# A nanobody interface on the hydrogenase 2 maturation protease

An arginine projected from a helix of the Corynebacterium hydrogenase 2 maturation protease, a charged landmark among leucines at the site studied here. A nanobody was mutated against this target, with each candidate made from and compared with the best design so far, termed the parent. All structures and outcomes were computed by a model, and none was measured in a laboratory.

Target sequence: MQVTVLGIGNQIMSDDGVGLSILDALAQRPRAGVQFIHGGTAGMENLPAIEDAKDLLVLDALAGPGAPGQVHTIEGDQIPRLLQQQLSPHQVGLLDLLSAARLLGKEPERVAVVGIVAHSTELHIGLSKCVEESLGEACLQAEAVLQRWGV

Starting nanobody: EVQLQASGGGLVQAGGSLRLSCAASGSIISSAIMAWYRQSPGKERELVAKSFLGITKYADSVKGRFTISNDAAKNTVDLQMNSLKPEDTAVYYCNADFGLYDFSSDDAYDVWGQGTQVTVSS

Predicted complex (target, then binder):
């Protein structure tokens, strides 16, 4: 069992790709005991990665709360409550993945989400300016989560 | 408030079939891990089958003989039981586990239905 960092999103849908951008930035500095997974838009095909994780950090775009470009870290017991308020296709899918893992008795011990509130999710390659400007902060928050998990 | 109602139990001869149905009040079956459990006299309640969004898990003792399925139109979760054995005799209970979607509790939230008796005669 290991620490898994899973990036989710679609890079051809503007800010919907930001989770993958955060993942790529974090993966430039490899860490012992951390597996970086490019989850893309694979949906339920990401279930084995969830099942194999002791601790799971998900990187994704968020619908809210707050202004575009705002970074959030959501941990533990807050995941169902906060993600339901921030409904997007990926966050609904994450709850489904976690419920499927729970059904199989393989739910991770710790789950966190680091994400950036999207400005645009229209068909376009590239991040909006406010979201791109927040990548550094998102990486810092993701690194803080990993450090609290001992890696 | 969610309530579950199990039905479809009865007396059947070994080798026969029964179909159990669990009706939920409200449109919530897609948000919960739905399960069937059973309990024989003097034994602990045991898992029979679980279902969530097409993902299923079965107890080894029923695998290949029982099928769990969801019917979103009827808001029910069914258990098709084939090739029944006397050992399948039990009270069958349905369960809905809302743990990841329950915002009012720190603990896992689940709901149990009343049981339905299945008796398999030799």
């Amino acid at each position: 069992m290991q620490v898994t960092v899973l990036g989710i999103g679609n890079q051809i849908m503007s800010d919907d790709g930001v989770g993958l951008s955060i993942l790529d930035a974090l993966a430039q500095r490899p860490r012992a005991g951390v597996q970086f997974i490019h989850g893309g838009t694979a949906g339920m095909e990401n279930l084995p990665a969830i099942e194999d994780a002791k601790d799971l950090l998900v990187l994704d775009a968020l619908a809210g709360p707050g202004a575009p470009g705002q970074v959030h870290t959501i941990e533990g017991d807050q995941i169902p409550r906060l993600l339901q308020q921030q409904l997007s296709p990926h966050q609904v899918g994450l709850l489904d993945l976690l419920s499927a893992a729970r059904l199989l008795g393989k739910e991770p011990e710790r789950v966190a989400v680091v994400g950036i509130v999207a400005h645009s999710t229209e068909l376009h390659i590239g991040l909006s300016k406010c979201v791109e400007e927040s990548l550094g902060e998102a990486c810092l928050q993701a690194e803080a989560v990993l450090q609290r998990w001992g890696v | 408030e969610v309530q579950l109602q199990a039905s479809g139990g009865g007396l059947v001869q070994a080798g026969g079939s029964l179909r159990l149905s669990c009706a939920a009040s409200g449109s919530i079956i897609s948000s919960a891990i739905m399960a069937w459990y059973r309990q024989s006299p003097g034994k602990e309640r045991e898992l029979v089958a679980k279902s969530f969004l097409g993902i299923t898990k079965y107890a080894d003792s029923v695998k290949g003989r029982f099928t769990i399925s969801n019917d979103a139109a009827k808001n029910t979760v069914d258990l098709q039981m084939n090739s029944l054995k006397p050992e399948d005799t039990a009270v069958y209970y349905c369960n809905a586990d809302f743990g990841l979607y329950d915002f009012s509790s720190d603990d896992a939230y689940d709901v149990w239905g009343q049981g339905t008796q299945v008796t398999v005669s030799s």

Numbering runs sequentially along each chain rather than following an antibody scheme. Mutations always refer to the binder, whose three binding loops are CDR1, CDR2 and CDR3.

## CDR2 and CDR3 along the target helices

The first candidate carried Y101K+F103M+S104P in CDR3. Binder Tyr101 had rested on target Leu95 and hydrogen-bonded to Asp96, while binder Phe103 covered target Pro80, Arg81 and Gln84. Binder Ser104 had no stable partner. Predicted affinity fell, and the model could not place the nanobody reliably. Losing two aromatic rings at once may have left the loop too little support.

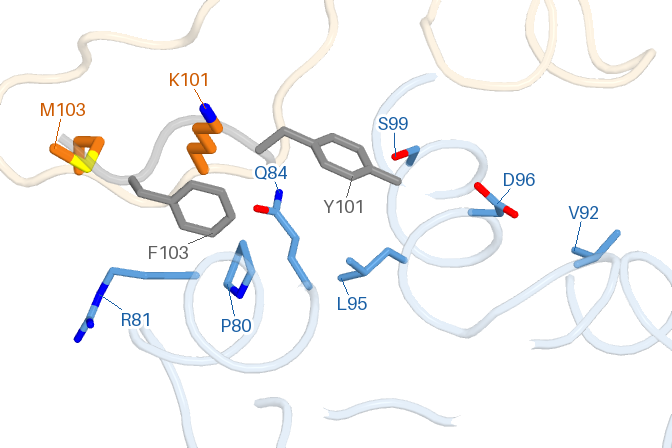
Y101K and F103M near target Pro80, Arg81, Leu95 and Asp96, with old side chains in gray, new ones in orange and target residues in blue. The close-ups each come from a single predicted structure, whose polar contacts are dashed; a bond that most other predictions lack is treated as absent in the text.

I33L+L53Y+I55L altered CDR1 and CDR2. Binder Ile33 had touched target Arg102 and Leu103, binder Leu53 had met target Asp96, and binder Ile55 lay on target Leu104. The predicted effect was negative. No dependable pose emerged, so the altered branching of the leucines could not be separated from the bulk of the tyrosine.

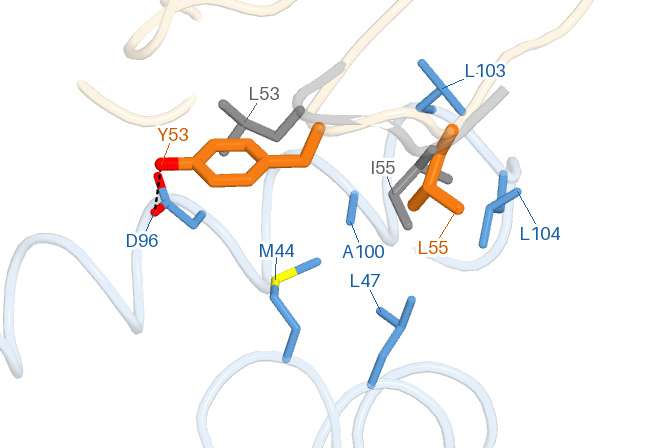
L53Y and I55L near target Met44, Asp96, Leu103 and Leu104.

F52A+L53R+F103L replaced binder Phe52, which spanned target Asp96, Ser99 and Ala100, along with the leucine beside target Asp96 and the ring over target Pro80. By the model, this candidate was less likely to bind, and its placement was uncertain. Arginine could in principle pair with the aspartate, but the loss of ring surface may have outweighed any benefit.

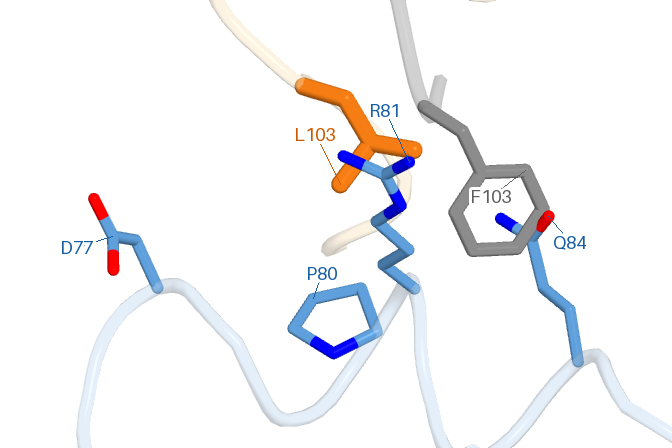
F103L beside target Asp77, Pro80, Arg81 and Gln84.

In L53K+S104P+D106P, only binder Leu53 had held a steady contact, against target Asp96. Predicted affinity rose, and the candidate became the parent. The new Lys53 still lay against that aspartate and added a salt bridge, while binder Pro104 grazed target Arg81 and binder Pro106 remained free. Charge pairing offered a plausible explanation, although the prolines may also have helped by stiffening CDR3.

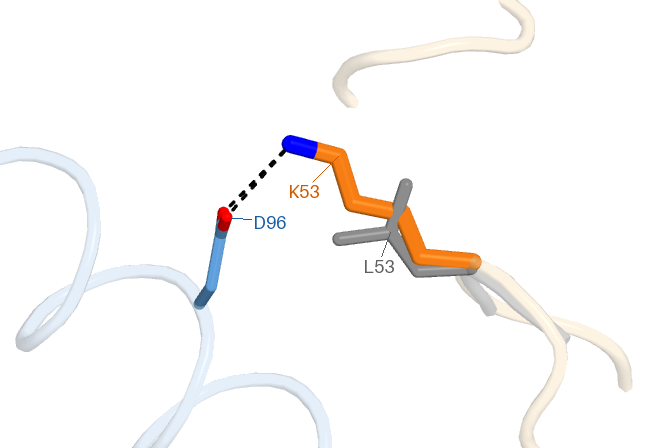
L53K beside target Asp96.

## The flanks of the contact patch

I55L+L100I exchanged two side chains for their isomers. In the new parent, binder Ile55 touched target Met44 and Leu104, and binder Leu100 touched target Leu98, Ser99 and Arg102. Predicted affinity was essentially unchanged, and the parent was kept. Leu55 met target Ala100, Leu103 and Leu104, whereas the binder's Ile100 retained only target Ser99, and binder Tyr101 lost its hydrogen bond. Gains and losses may have cancelled.

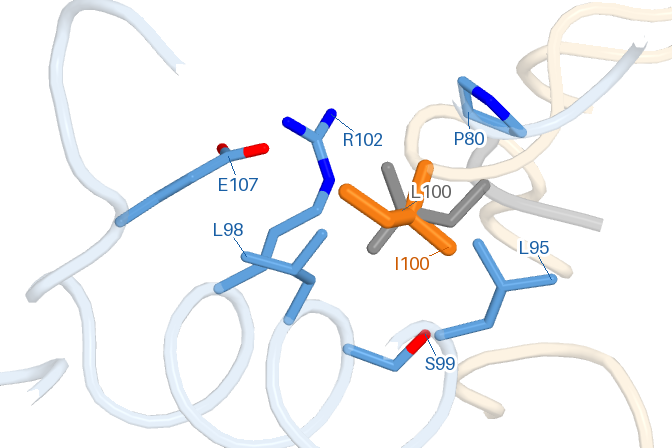
L100I among target Leu95, Leu98, Ser99 and Arg102.

I33A+K53L+Y101E shortened the isoleucine on target Arg102 and Leu103 and replaced both the lysine and the tyrosine bonded to target Asp96. The predicted effect was strongly negative, with no credible pose. Besides the lost packing and salt bridge, a likely cost was a glutamate placed near that aspartate, where like charges would repel.

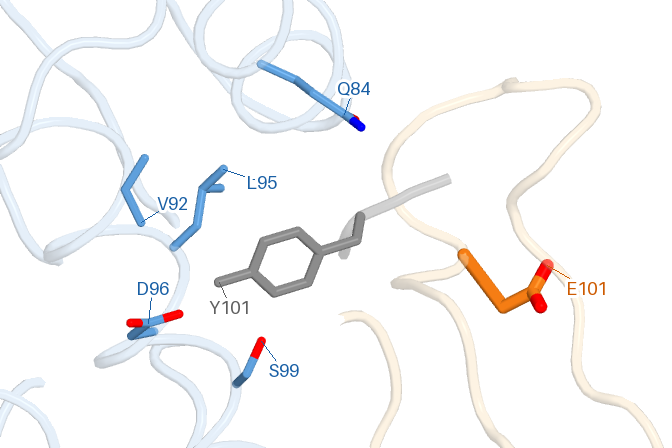
Y101E laid onto the parent's pose, near target Leu95, Asp96 and Ser99.

S51W+T56P+F103I changed binder Ser51 and Thr56, which only brushed target Leu103, and binder Phe103, now resting on target Asp77 and Pro80. Predicted affinity fell, and the complex was poorly defined. A bulky tryptophan and a rigid proline could have distorted CDR2, though the lost ring could also have contributed.

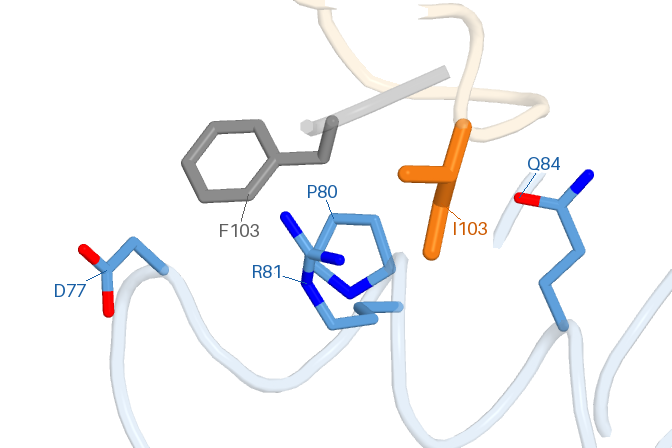
F103I laid onto the parent's pose, near target Asp77, Pro80 and Arg81.

Y101R+S105G+D110N removed the tyrosine on target Leu95 and Asp96, together with two binder residues lacking stable contacts. The predicted effect was neutral, so the parent stood. Binder Arg101 made only glancing contact with target Gln84, and the other two stayed unengaged. The tyrosine's contacts therefore appeared dispensable, at least in this combination.

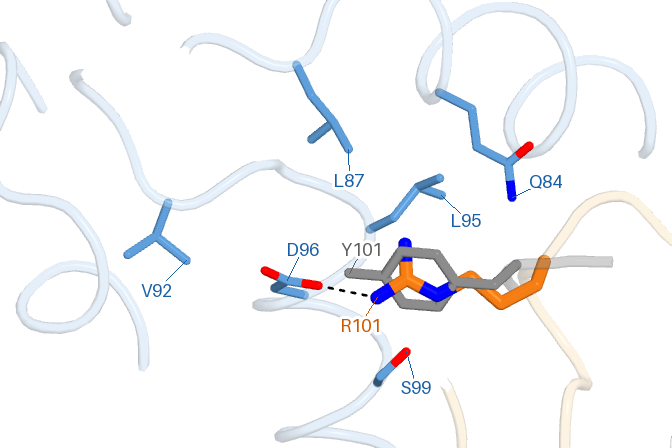
Y101R near target Gln84, Leu87, Leu95 and Asp96.

## The CDR2 face and its neighbours

F52W+I55F enlarged binder Phe52, on target Asp96, Ser99 and Ala100, and binder Ile55, on target Met44 and Leu104. The model judged this candidate far less likely to bind and found no convincing arrangement. Two larger side chains may have crowded a face that already lay close to the helix.

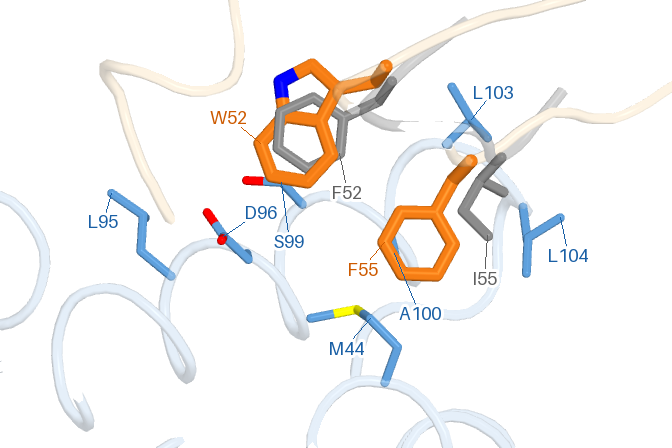
F52W and I55F near target Met44, Asp96, Ala100 and Leu104.

T56F+D97S replaced a threonine at the fringe of target Leu103 and binder Asp97, which formed a salt bridge with target Arg102. Predicted affinity dropped sharply, leaving no reliable pose. Serine cannot balance the arginine's charge, which made the broken pair a likely cause, although the added phenylalanine was not tested alone.

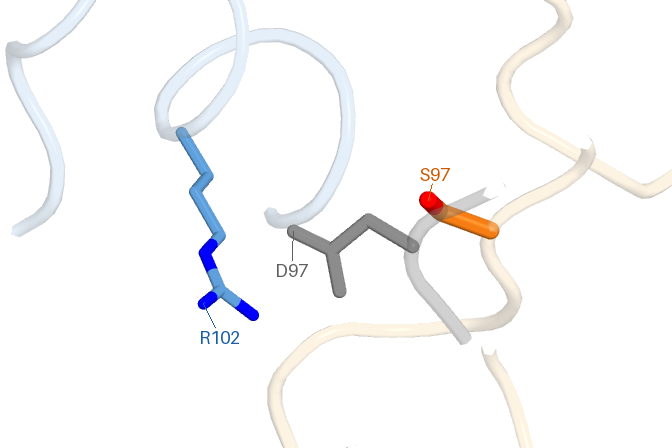
D97S beside target Arg102.

K50T+Y101T shortened binder Lys50, which lay against target Leu103, and the tyrosine on target Leu95 and Asp96. A large negative effect was predicted, and the nanobody's position was unresolved. Since the tyrosine had been replaced once without evident cost, suspicion fell on the lysine, whose long hydrocarbon stem can cover a leucine that threonine might not reach.

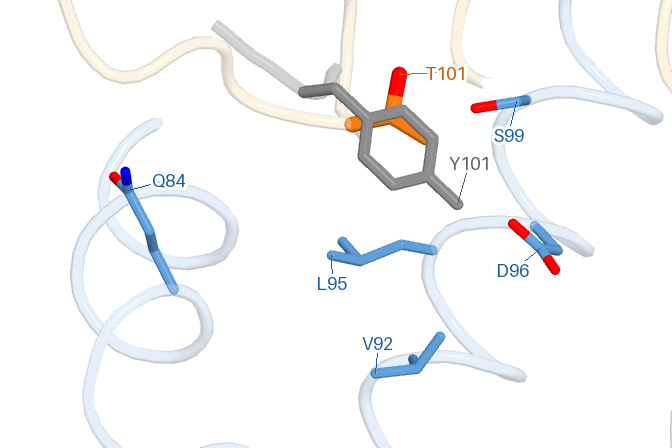
Y101T near target Gln84, Leu95 and Asp96.

F52H+Y101K+F103Y changed three binder rings, which had sat on target Asp96, Ser99 and Ala100, on Leu95 and Asp96, and on Asp77 and Pro80, respectively. Predicted affinity fell steeply. Without a trustworthy pose the cause stayed open, but the smaller, more polar histidine may have been a poor substitute against the helix.

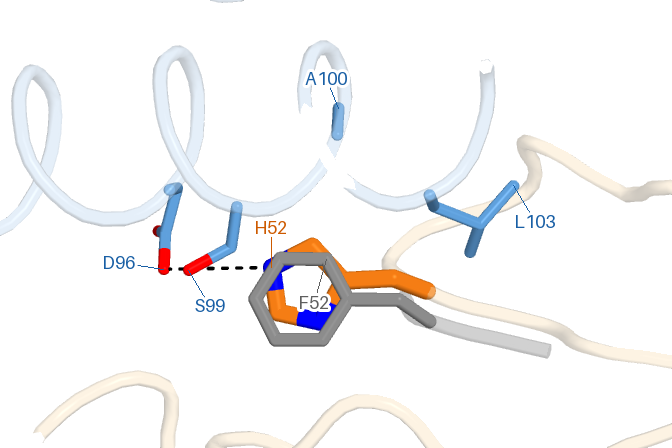
F52H against target Asp96, Ser99, Ala100 and Leu103.

F52A+L100I+F103L again altered the binder's rings over target Ser99 and Pro80, along with the leucine touching target Leu98, Ser99 and Arg102. The candidate was much less likely to bind, by the model, and could not be docked with confidence. L100I had been tolerated alongside I55L, which pointed toward the missing rings.

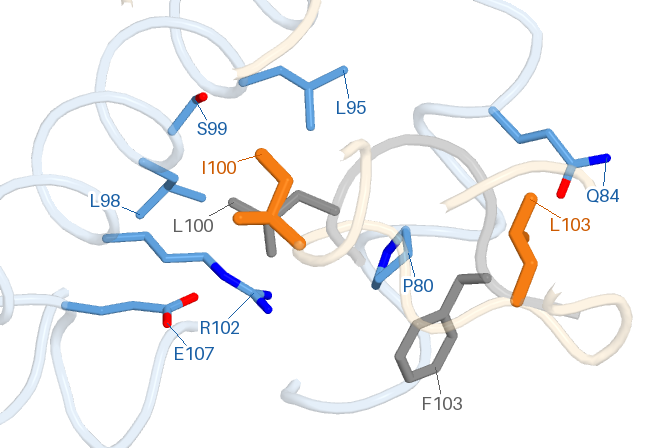
L100I and F103L near target Pro80, Leu98, Ser99 and Arg102.

F52Q+F103N+P104Y put amides in place of the same two rings and replaced the binder proline that skimmed target Arg81. The predicted effect was markedly negative, again without a settled pose. Amides are costly to bury without hydrogen-bond partners, and removing the proline may also have loosened the loop.

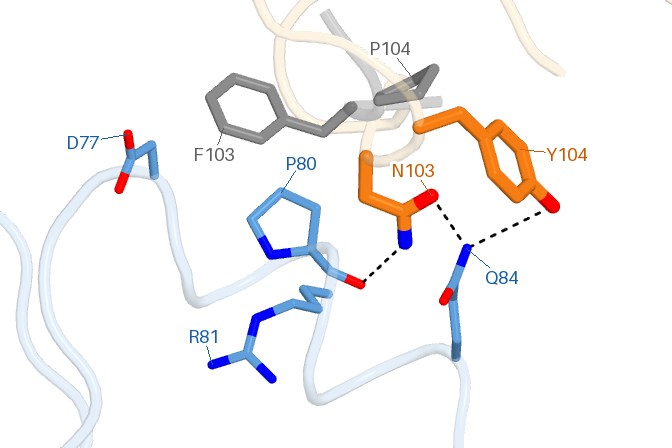
F103N and P104Y near target Asp77, Pro80, Arg81 and Gln84.

K50V+F52T placed short, branched residues where the binder's lysine had reached target Leu103 and its phenylalanine had covered target Asp96, Ser99 and Ala100. Predicted affinity fell a long way, and no pose was well supported. Every replacement of Phe52, larger or smaller, had accompanied a decline, suggesting a close fit, though none was made in isolation.

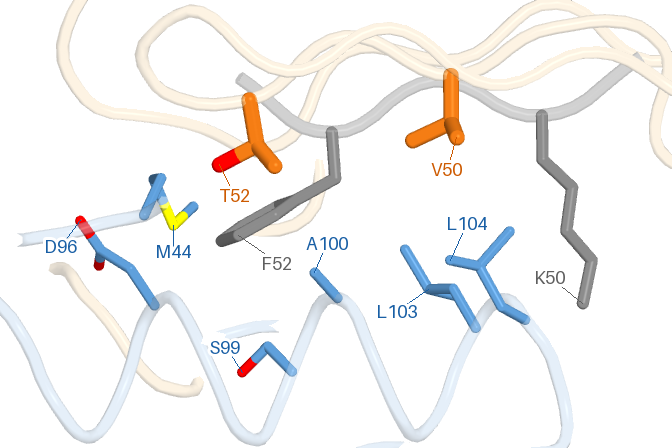
K50V and F52T near target Asp96, Ser99, Ala100 and Leu103.

## CDR3 and the periphery of the site

F98Q+Y101K+D102I replaced the tyrosine on target Leu95 and Asp96, plus binder Phe98 and Asp102, neither of which had a steady partner. Predicted affinity rose, making this the parent.

The pose shifted. Binder Lys101 and Ile102 each lay against target Glu107 and made a backbone hydrogen bond to it, and Ile102 also reached target Glu109 and Val111. Binder Gln98 brushed target Arg102, to which binder Gly99 gained a backbone hydrogen bond. Binder Leu100 picked up target Glu107, and binder Phe103 picked up target Leu98. Losing a negative charge and gaining a positive one probably suited this acidic target loop. Y101K had also appeared in two candidates that fared worse, so its value seemed to depend on the accompanying mutations.

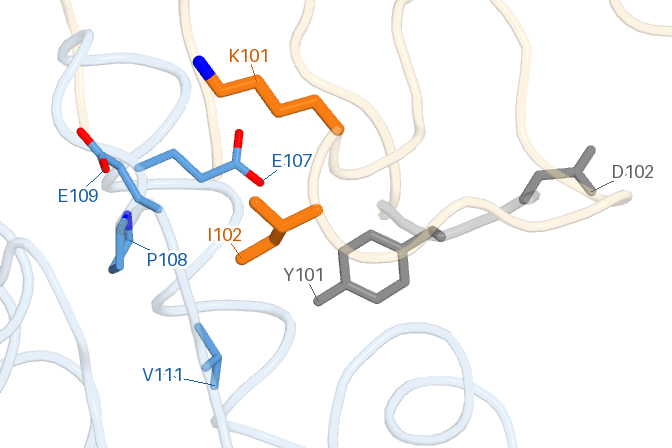
Y101K and D102I near target Glu107, Pro108, Glu109 and Val111, with the earlier binder laid onto the new pose.

F103M+A108E replaced binder Phe103, which now occupied a patch of target Gly76, Ile79, Pro80, Leu98 and Val111, and the unengaged binder Ala108. The predicted effect was positive, and both mutations were carried forward.

Met103 touched only target Pro80, and the binder's Glu108 had no stable contact. Binder Ile102, however, now covered target Gly76, Ile79, Pro80 and Val111. Binder Lys101 reached target Glu109, and binder Ile33 and Leu100 gained target Ser99, while contacts from binder Ile55 to target Leu47 and from binder Leu100 to target Glu107 were lost. The flexible methionine may have let the isoleucine settle into the patch, an option perhaps unavailable when earlier candidates replaced this ring with aspartate still beside it.

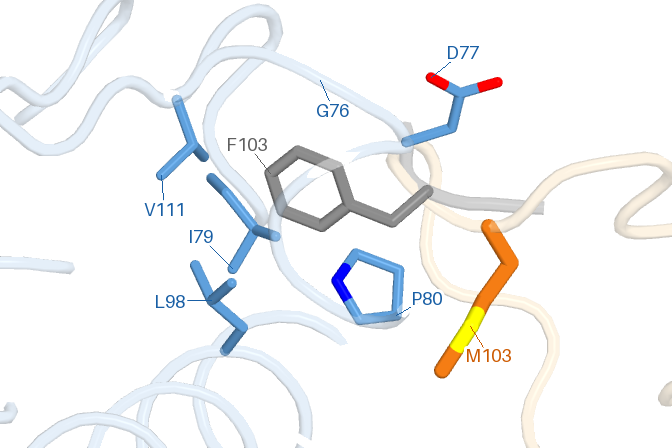
F103M near target Gly76, Ile79, Pro80, Leu98 and Val111.

S31T+S105N changed two binder serines, in CDR1 and CDR3, that had no persistent contact. Predicted affinity held level, and the parent was retained. Neither replacement engaged the target, as might be expected of mild polar changes outside the interface.

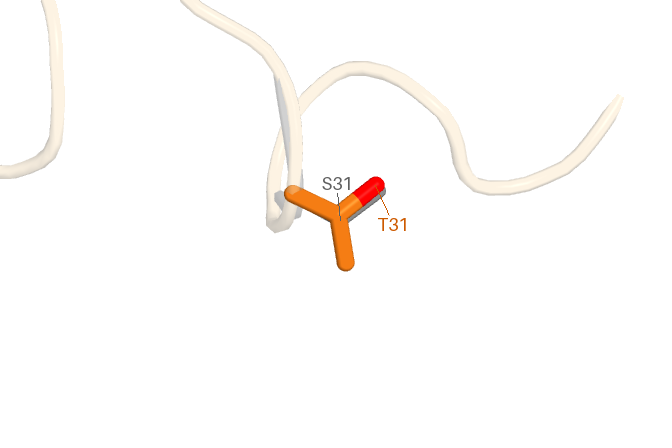
S31T, with no target residue close enough to be drawn.

## What the target wants from a binder

The best design overall carried L53K+F98Q+Y101K+D102I+F103M+S104P+D106P+A108E. By the model it was far more likely to bind than the starting nanobody, although its interface was predicted with only moderate confidence.

Final nanobody: EVQLQASGGGLVQAGGSLRLSCAASGSIISSAIMAWYRQSPGKERELVAKSFKGITKYADSVKGRFTISNDAAKNTVDLQMNSLKPEDTAVYYCNADQGLKIMPSPDEYDVWGQGTQVTVSS

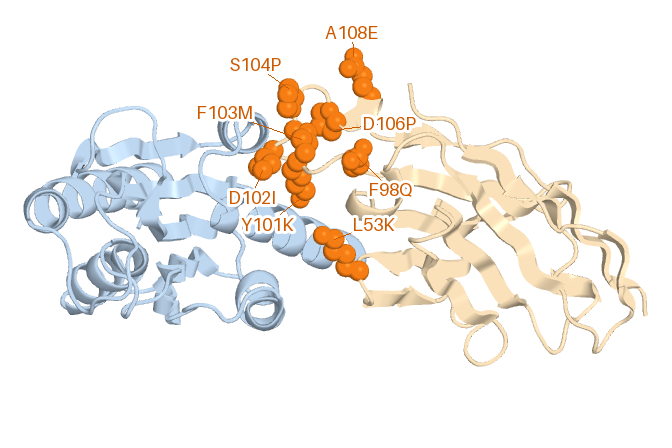
The final complex, with the target in pale blue, the binder in pale orange and side chains that differ from the start as orange spheres.

The predictions favored close packing along the target helix from Asp96 to Leu104. The binder supplied a phenylalanine at 52, the long stem of Lys50, and aliphatic side chains at 33, 55 and 100. Three salt bridges bordered this surface, joining binder Asp97 to target Arg102, binder Lys53 to target Asp96, and binder Lys101 to target Glu109.

In CDR3, the model favored a hydrophobic residue at binder position 102 for the patch around target Ile79, Pro80 and Val111, with methionine and proline following it. Backbone hydrogen bonds to target Asp77, Arg102 and Glu107 helped define this arrangement.

Because mutations came in groups, the cautions remained inferences. The predictions argued against resizing binder Phe52, shortening Lys50, removing the charge of Asp97, crowding CDR2, or placing an acid near target Asp96. They also disfavored giving up the binder's ring at 103 unless a neighbouring side chain could cover the nonpolar surface around target Pro80.